# Minibinder mutations against a methylated-DNA--[protein]-cysteine S-methyltransferase

Target, from Betaproteobacteria: MTPHDSTAHFDALHRTPFAVLGISTDGGAVTGIDYLPTDVRTREAANALAREGVHQVEHYLADARFEFDLPLKVQGSEFRKRVWEVMCSIPAGQTLTYGDVAKRLDSAARAVGGACGDNRIPLIIPCHRIVARNGIGGFMHATGEHELNIKRWLLAHESGAANR

Starting minibinder, 85 residues: MDREEFEKIKDSDELIAMLIAAYGGYVNRKLGGKLNEEIYDDIAYELFKEIKEKTTDEEEIYKILEKVLKKVLKKYGIKIKRLRR

In silico complex, binder last:
Amino acid sequence: MTPHDSTAHFDALHRTPFAVLGISTDGGAVTGIDYLPTDVRTREAANALAREGVHQVEHYLADARFEFDLPLKVQGSEFRKRVWEVMCSIPAGQTLTYGDVAKRLDSAARAVGGACGDNRIPLIIPCHRIVARNGIGGFMHATGEHELNIKRWLLAHESGAANR
Amino acid sequence: MDREEFEKIKDSDELIAMLIAAYGGYVNRKLGGKLNEEIYDDIAYELFKEIKEKTTDEEEIYKILEKVLKKVLKKYGIKIKRLRR
């Protein structure tokens, strides 16, 4: 292990059409998913849970209706956890607006946006399924400029237009 | 739009919510959880002011995001490593 390797803490680095996924675990649960640039070098899963995570990602890539079933460790306020639960209830191919979720939780759209931004396990907790009423921007970059394309890719994949 | 008008709509506006979702968590994680509501609101305000409710070209939105992040984080003395490029 090198002390300053920015990817050293991931238990798997797995290539997908939209990003290299960094998968983090803590022995018994998935703790994080990071979207990394596509030029990051991949690395085989370091433990059985990370390997199962990779296998389920492959199933999702093959069939957008695959439902992830992995133990997750989420940290956040009770409100954020409720938002993340709503996200997980949205089937692939469907979306809710920030306002829709806010009404369901008797809250505000901005607070839902904050919970989306604090999601440490994107993809599996499908924050990409919450969108703005007037369409997507689906923009934003986090670790690179392609994160906008990631949300688009996922929504297209789930709508049956993936890969183009 | 001035800051007073922003404060009136910030809790219900879909674009503001989307902007916070798209980058707030990433920036917050890069800074070790040090962003607070005031900094989030400033970022959202500056982005909303620049974007103005239009469906703009994605490249222009990226440029606006970078400009706003540099401006607001500099105001608070927060250094950011290059996000990409």
């Amino acid at each position: 292990m090198t002390p300053h390797d920015s990817t050293a803490h991931f238990d798997a680095l797995h290539r997908t059409p939209f990003a290299v996924l960094g998968i983090s675990t803590d022995g018994g649960a998935v703790t994080g998913i990071d979207y990394l640039p596509t030029d990051v070098r991949t690395r085989e899963a370091a433990n059985a849970l990370a390997r199962e995570g990779v296998h389920q990602v492959e199933h999702y890539l093959a069939d957008a209706r695959f439902e992830f079933d992995l133990p997750l460790k989420v940290q956040g306020s009770e409100f954020r956890k409720r938002v993340w639960e709503v996200m997980c209830s949205i089937p692939a191919g469907q979306t809710l607006t920030y306002g829709d979720v806010a009404k369901r939780l008797d809250s505000a759209a901005r607070a839902v946006g904050g919970a989306c931004g604090d999601n440490r396990i994107p993809l599996i907790i499908p924050c990409h399924r919450i969108v703005a009423r007037n369409g997507i921007g689906g923009f934003m970059h986090a670790t690179g400029e392609h994160e906008l394309n990631i949300k688009r890719w996922l929504l297209a994949h789930e709508s049956g237009a993936a890969n183009r | 739009m001035d800051r007073e008008e922003f404060e009136k709509i910030k809790d219900s506006d879909e674009l503001i919510a989307m902007l916070i979702a798209a980058y707030g968590g990433y920036v917050n994680r890069k800074l070790g959880g040090k962003l607070n509501e005031e900094i989030y609101d400033d970022i959202a305000y500056e982005l909303f002011k620049e974007i103005k409710e239009k469906t703009t070209d994605e490249e222009e939105i990226y440029k606006i995001l970078e400009k706003v992040l540099k401006k607001v984080l500099k105001k608070y003395g927060i250094k950011i490593k290059r996000l990409r490029r």

The site comprised target helix residues such as Y98, A109, R110 and G113, and loop residues including A132, R133 and F139. The binder initially met it mainly through helix 1. All structures and outcomes here were computed, and none was measured. Each step mutated the template, the best binder so far, and was compared with it.

## Step 1: D13N + A17M

In helix 1, D13 grazed target A109, while A17 packed against target Y98 and A109. The pair was predicted to be strongly deleterious. No reliable pose emerged; methionine may have overfilled the alanine's space, though neither mutation was isolated.

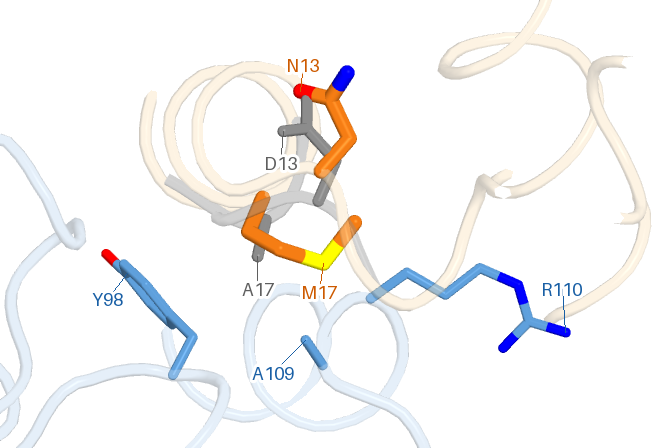
D13N + A17M near target Y98, A109 and R110, with old side chains gray, new ones orange and the target blue. The close-ups each come from a single predicted structure, whose polar contacts are dashed; the description keeps to bonds found in a majority of the models.

## Step 2: R84N

R84, in the binder's tail, had no lasting target contact. Asparagine was predicted to be neutral. It found no partner either.

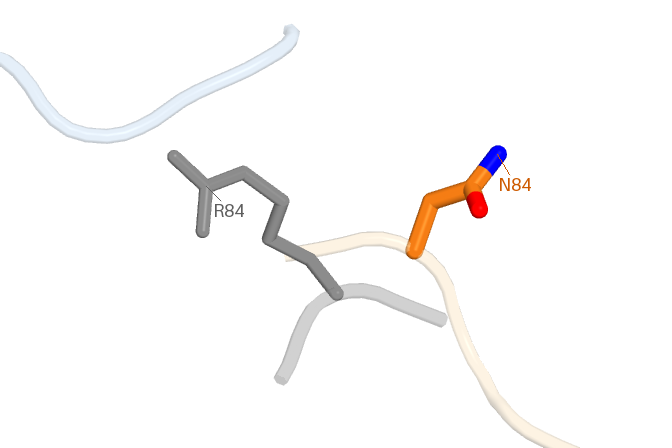
R84N, with the old binder overlaid on the new pose and no target residue nearby.

## Step 3: R84Y

The same unengaged arginine became tyrosine. The modelled interaction stayed about as strong. The ring reached target L36 and P37, and binder R29 gained a salt bridge to target E147, but these contacts brought no evident advantage.

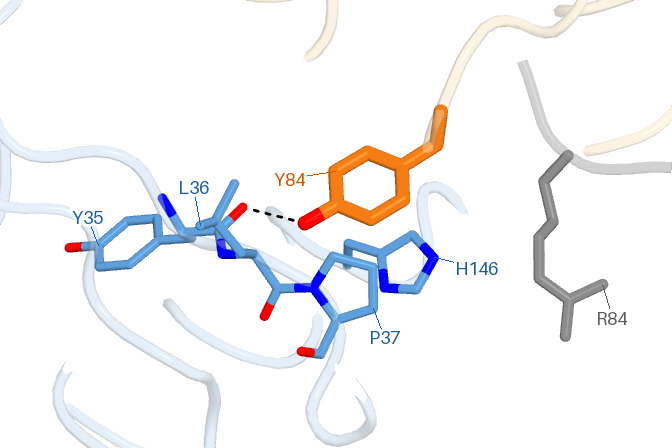
R84Y near target L36 and P37, with the old binder overlaid on the new pose.

## Step 4: E14G + Y23Q

In helix 1, E14 hydrogen-bonded to the backbone of target Y98 and G99 and packed against Y98, A132 and R133; Y23 had no persistent contact. The modelled interaction got much weaker. The binder had no dependable placement, plausibly because glycine removed those bonds and loosened the helix, although Y23Q may have contributed.

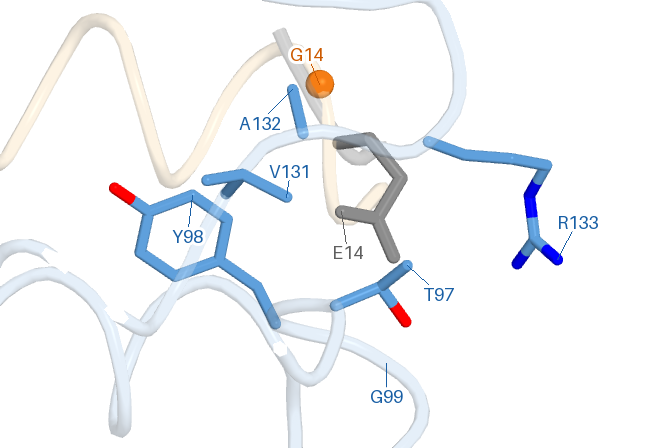
E14G overlaid on the earlier pose, near target Y98, G99, A132 and R133.

## Step 5: A17N

A17, resting on target Y98 and A109, was changed alone. Asparagine was predicted to be deleterious. It hydrogen-bonded to the backbone of target A109 and G113, but the pose shifted and binder K10 left target R110. The larger, polar group probably fitted this close approach poorly.

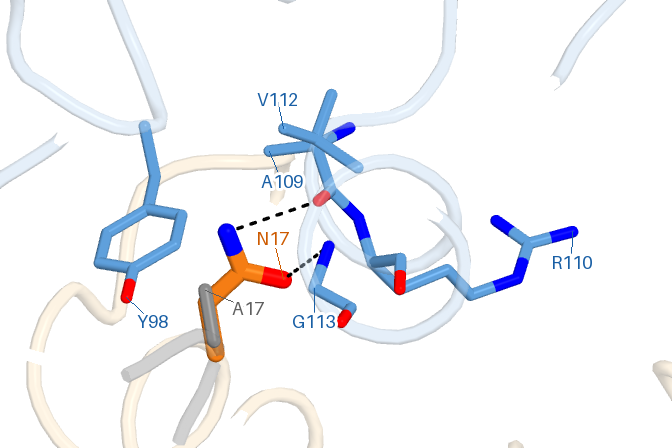
A17N among target Y98, A109, R110 and G113.

## Step 6: A17S + R29K

A17 was changed along with R29, also in helix 1, which hydrogen-bonded to the target G117 backbone and lay against the like-charged R120. The modelled interaction weakened. Serine bonded to the backbone of target A109 and R110, while lysine only brushed target N119. Burying a hydroxyl or losing the arginine's bond could have been responsible.

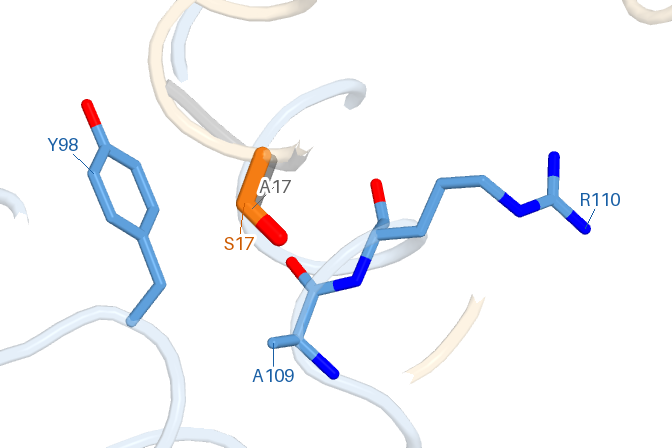
A17S beside target Y98, A109 and R110.

## Step 7: I20F + A22G

In helix 1, I20 packed against target R110 and G113, and A22 against target F139. Together the mutations were predicted to be deleterious. The pose became uncertain, perhaps through crowding by the ring or glycine's poor helix propensity.

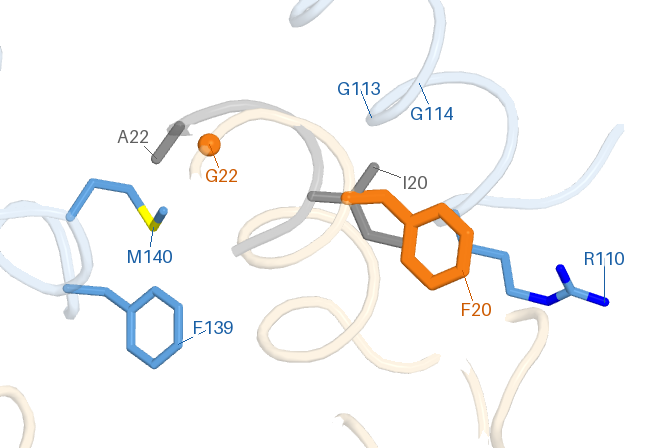
I20F + A22G with target R110, G113 and F139.

## Step 8: L83Y

Tail residue L83 made no consistent target contact. The prediction for tyrosine was neutral. It also stayed free, although the pose moved and binder L15 met target I136.

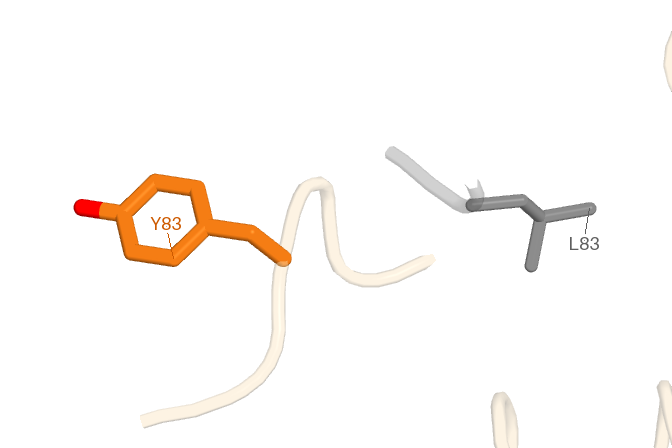
L83Y, with the old binder overlaid on the new pose and no target residue in range.

## Step 9: E14R + Y62V

E14 held the backbone of target Y98 and G99, while Y62 in helix 3 skimmed target E145. This combination was predicted to be highly deleterious. No trustworthy pose remained. Arginine cannot accept hydrogen bonds as a carboxylate does and might repel target R133, but Y62V's share was unresolved.

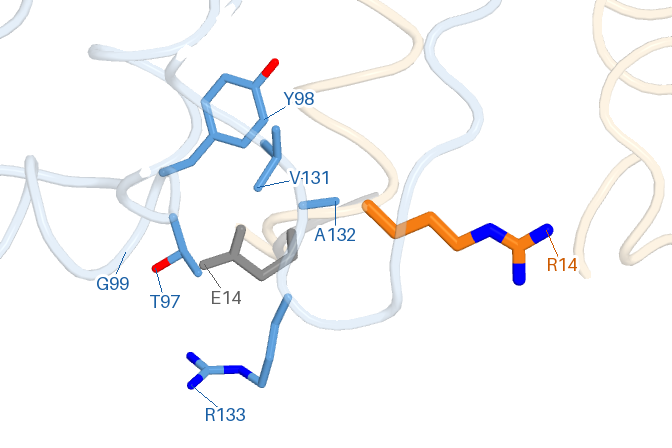
E14R overlaid on the earlier pose, beside target Y98, G99 and R133.

## Step 10: A21L + R29D

Helix 1 residue A21 sat against target Y98 and G113, and R29 bonded to the target G117 backbone. The modelled interaction became far weaker. Docking was uncertain: leucine may have been too bulky, or aspartate unable to replace a long hydrogen-bond donor.

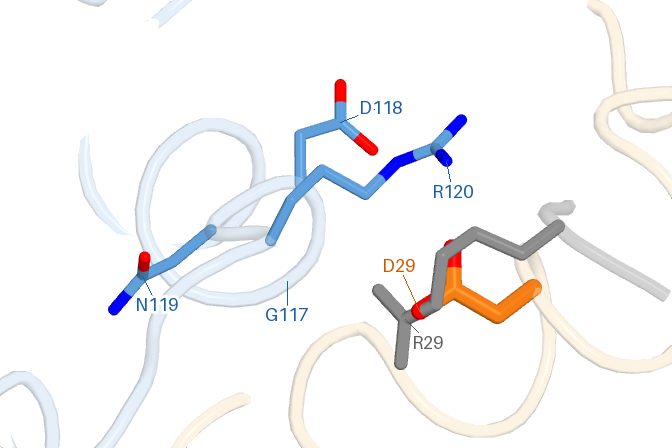
R29D overlaid on the earlier pose, near target G117, D118 and R120.

## Step 11: S12L

S12 in helix 1 made only glancing contact with target A109. Leucine was predicted to be beneficial, and this variant became the template. L12 had no stable target contact, but the pose shifted: binder D13 engaged target A109 and R110, and binder K10 left the like-charged R110. The effect was probably indirect, perhaps through leucine's greater helix propensity.

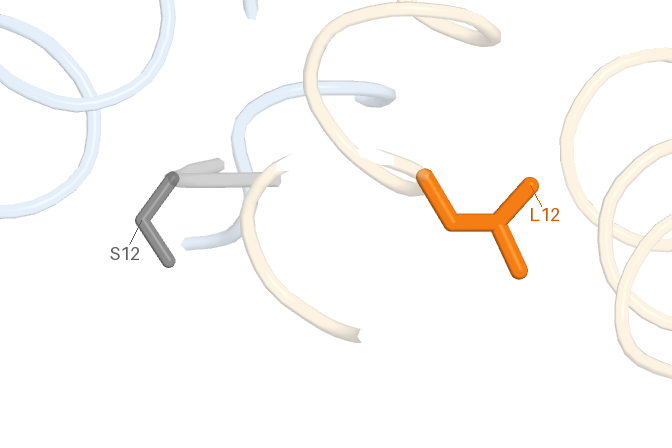
S12L, with the old binder overlaid on the new pose and no target residue close by.

## Step 12: A17N + E58P

A17 had rested on target Y98 and A109, and E58 in helix 3 now packed against target F139 and M140. The modelled interaction got much weaker. No convincing pose was found. A17N had already been unfavorable on the earlier template, and proline may also have distorted helix 3.

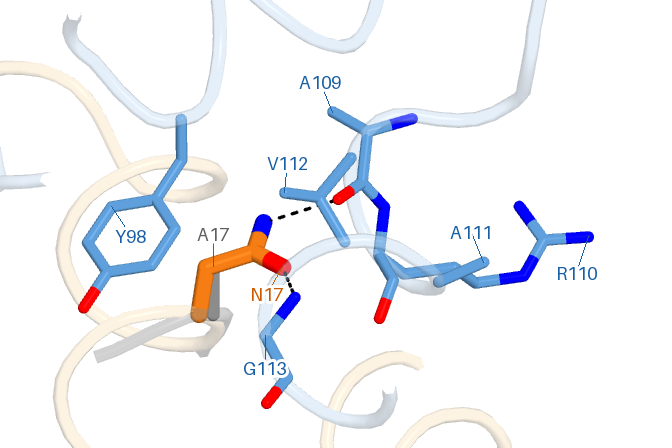
A17N near target Y98, A109 and G113.

## Step 13: D11Y + L19W

In helix 1, D11 formed a salt bridge with target R133 and packed against I136; L19 leaned on target M140. The pair was predicted to be neutral. Y11 merely grazed target N134, while W19 and binder Y62 packed against target F139. Aromatic packing may have offset the lost salt bridge.

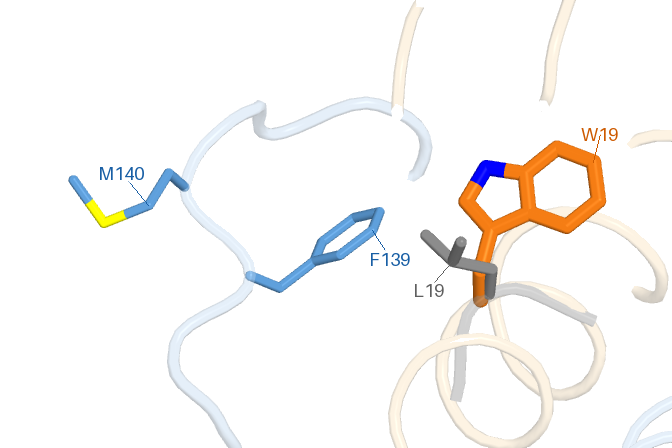
L19W beside target F139 and M140.

## Step 14: E37L

E37 in helix 2 hydrogen-bonded to target S77, including its backbone, and packed against target R80. With leucine, the modelled interaction got weaker. L37 scarcely reached R80, and binder D13 lost its hold on target A109 and R110. This polar patch apparently needed a hydrogen-bonding partner.

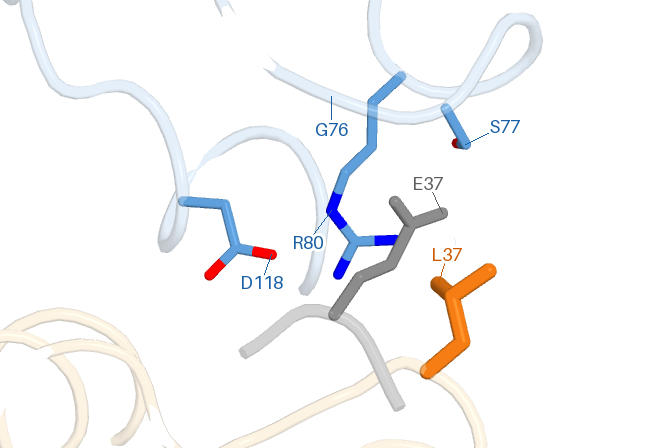
E37L with target S77, R80 and D118.

## Step 15: D13E + Y62F

D13 hydrogen-bonded to the target A109 backbone and formed a salt bridge with target R110; Y62 packed against target T143. The modelled interaction grew stronger, and both mutations entered the template. E13 only brushed target A109, and F62 target H141 and A142. However, binder E14 gained a bond to the target Y98 backbone and packing against A132. Helix 1 may have seated better, though neither mutation could be credited alone.

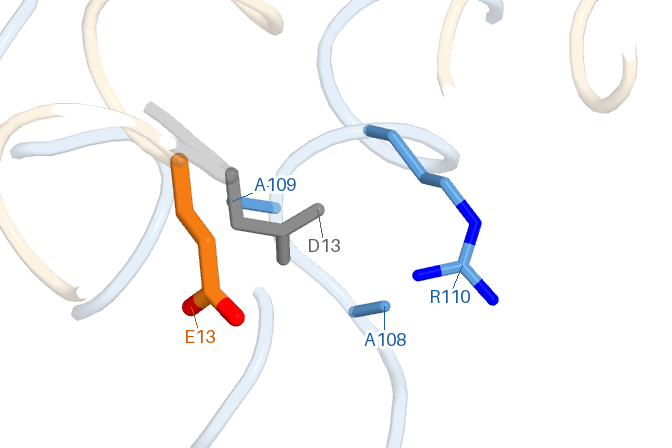
D13E near target A108, A109 and R110.

## Step 16: E37L

In the new template, E37 hydrogen-bonded to target S77 and formed a salt bridge with target R80. Leucine was predicted to be deleterious here too. It kept no regular target contact, again suggesting that the carboxylate mattered.

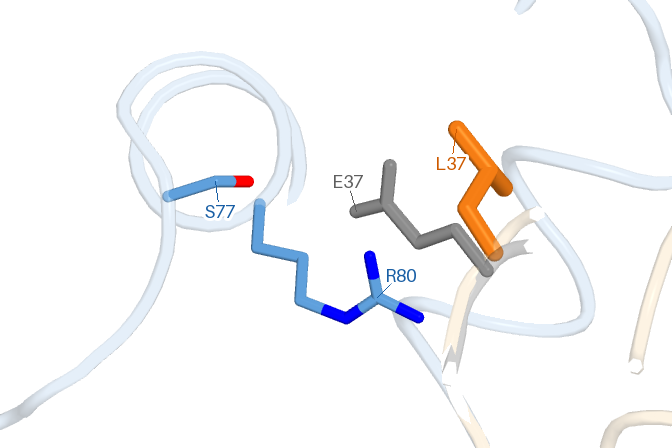
E37L beside target S77 and R80.

## Final design

The best design carried S12L + D13E + Y62F. Its predicted interface was confident, and its modelled interaction was much stronger than the starting binder's.

Final sequence: MDREEFEKIKDLEELIAMLIAAYGGYVNRKLGGKLNEEIYDDIAYELFKEIKEKTTDEEEIFKILEKVLKKVLKKYGIKIKRLRR

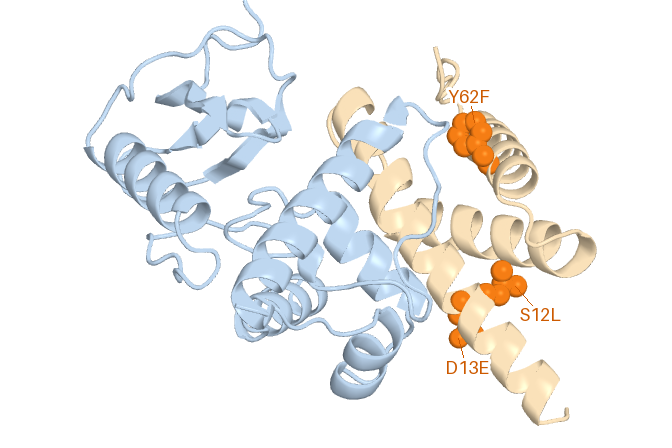
The final complex, with the target pale blue, the binder pale orange and mutated side chains as orange spheres.

## What the target wants

The predictions favored a helix lying close against target Y98, with alanine at binder 17 and probably 21. Glutamate at binder 14 bonded to the backbone of target Y98, G99 and R133, although it was only changed in pairs. Nonpolar binder residues L15, M18, L19 and I61 covered target F139.

Around that core, the models favored glutamate at binder 37 for target S77 and R80. Binder E7 and D11 paired with target R133, though D11 seemed replaceable alongside L19W. Binder D41 paired with target R110, and binder R29 with target G117 and E147.

The predictions argued against larger or polar residues at binder 17 and leucine at 37, and more tentatively against glycine or proline in the contacting helices. Tail mutations changed little, whereas the favorable steps introduced side chains that themselves had little or no target contact.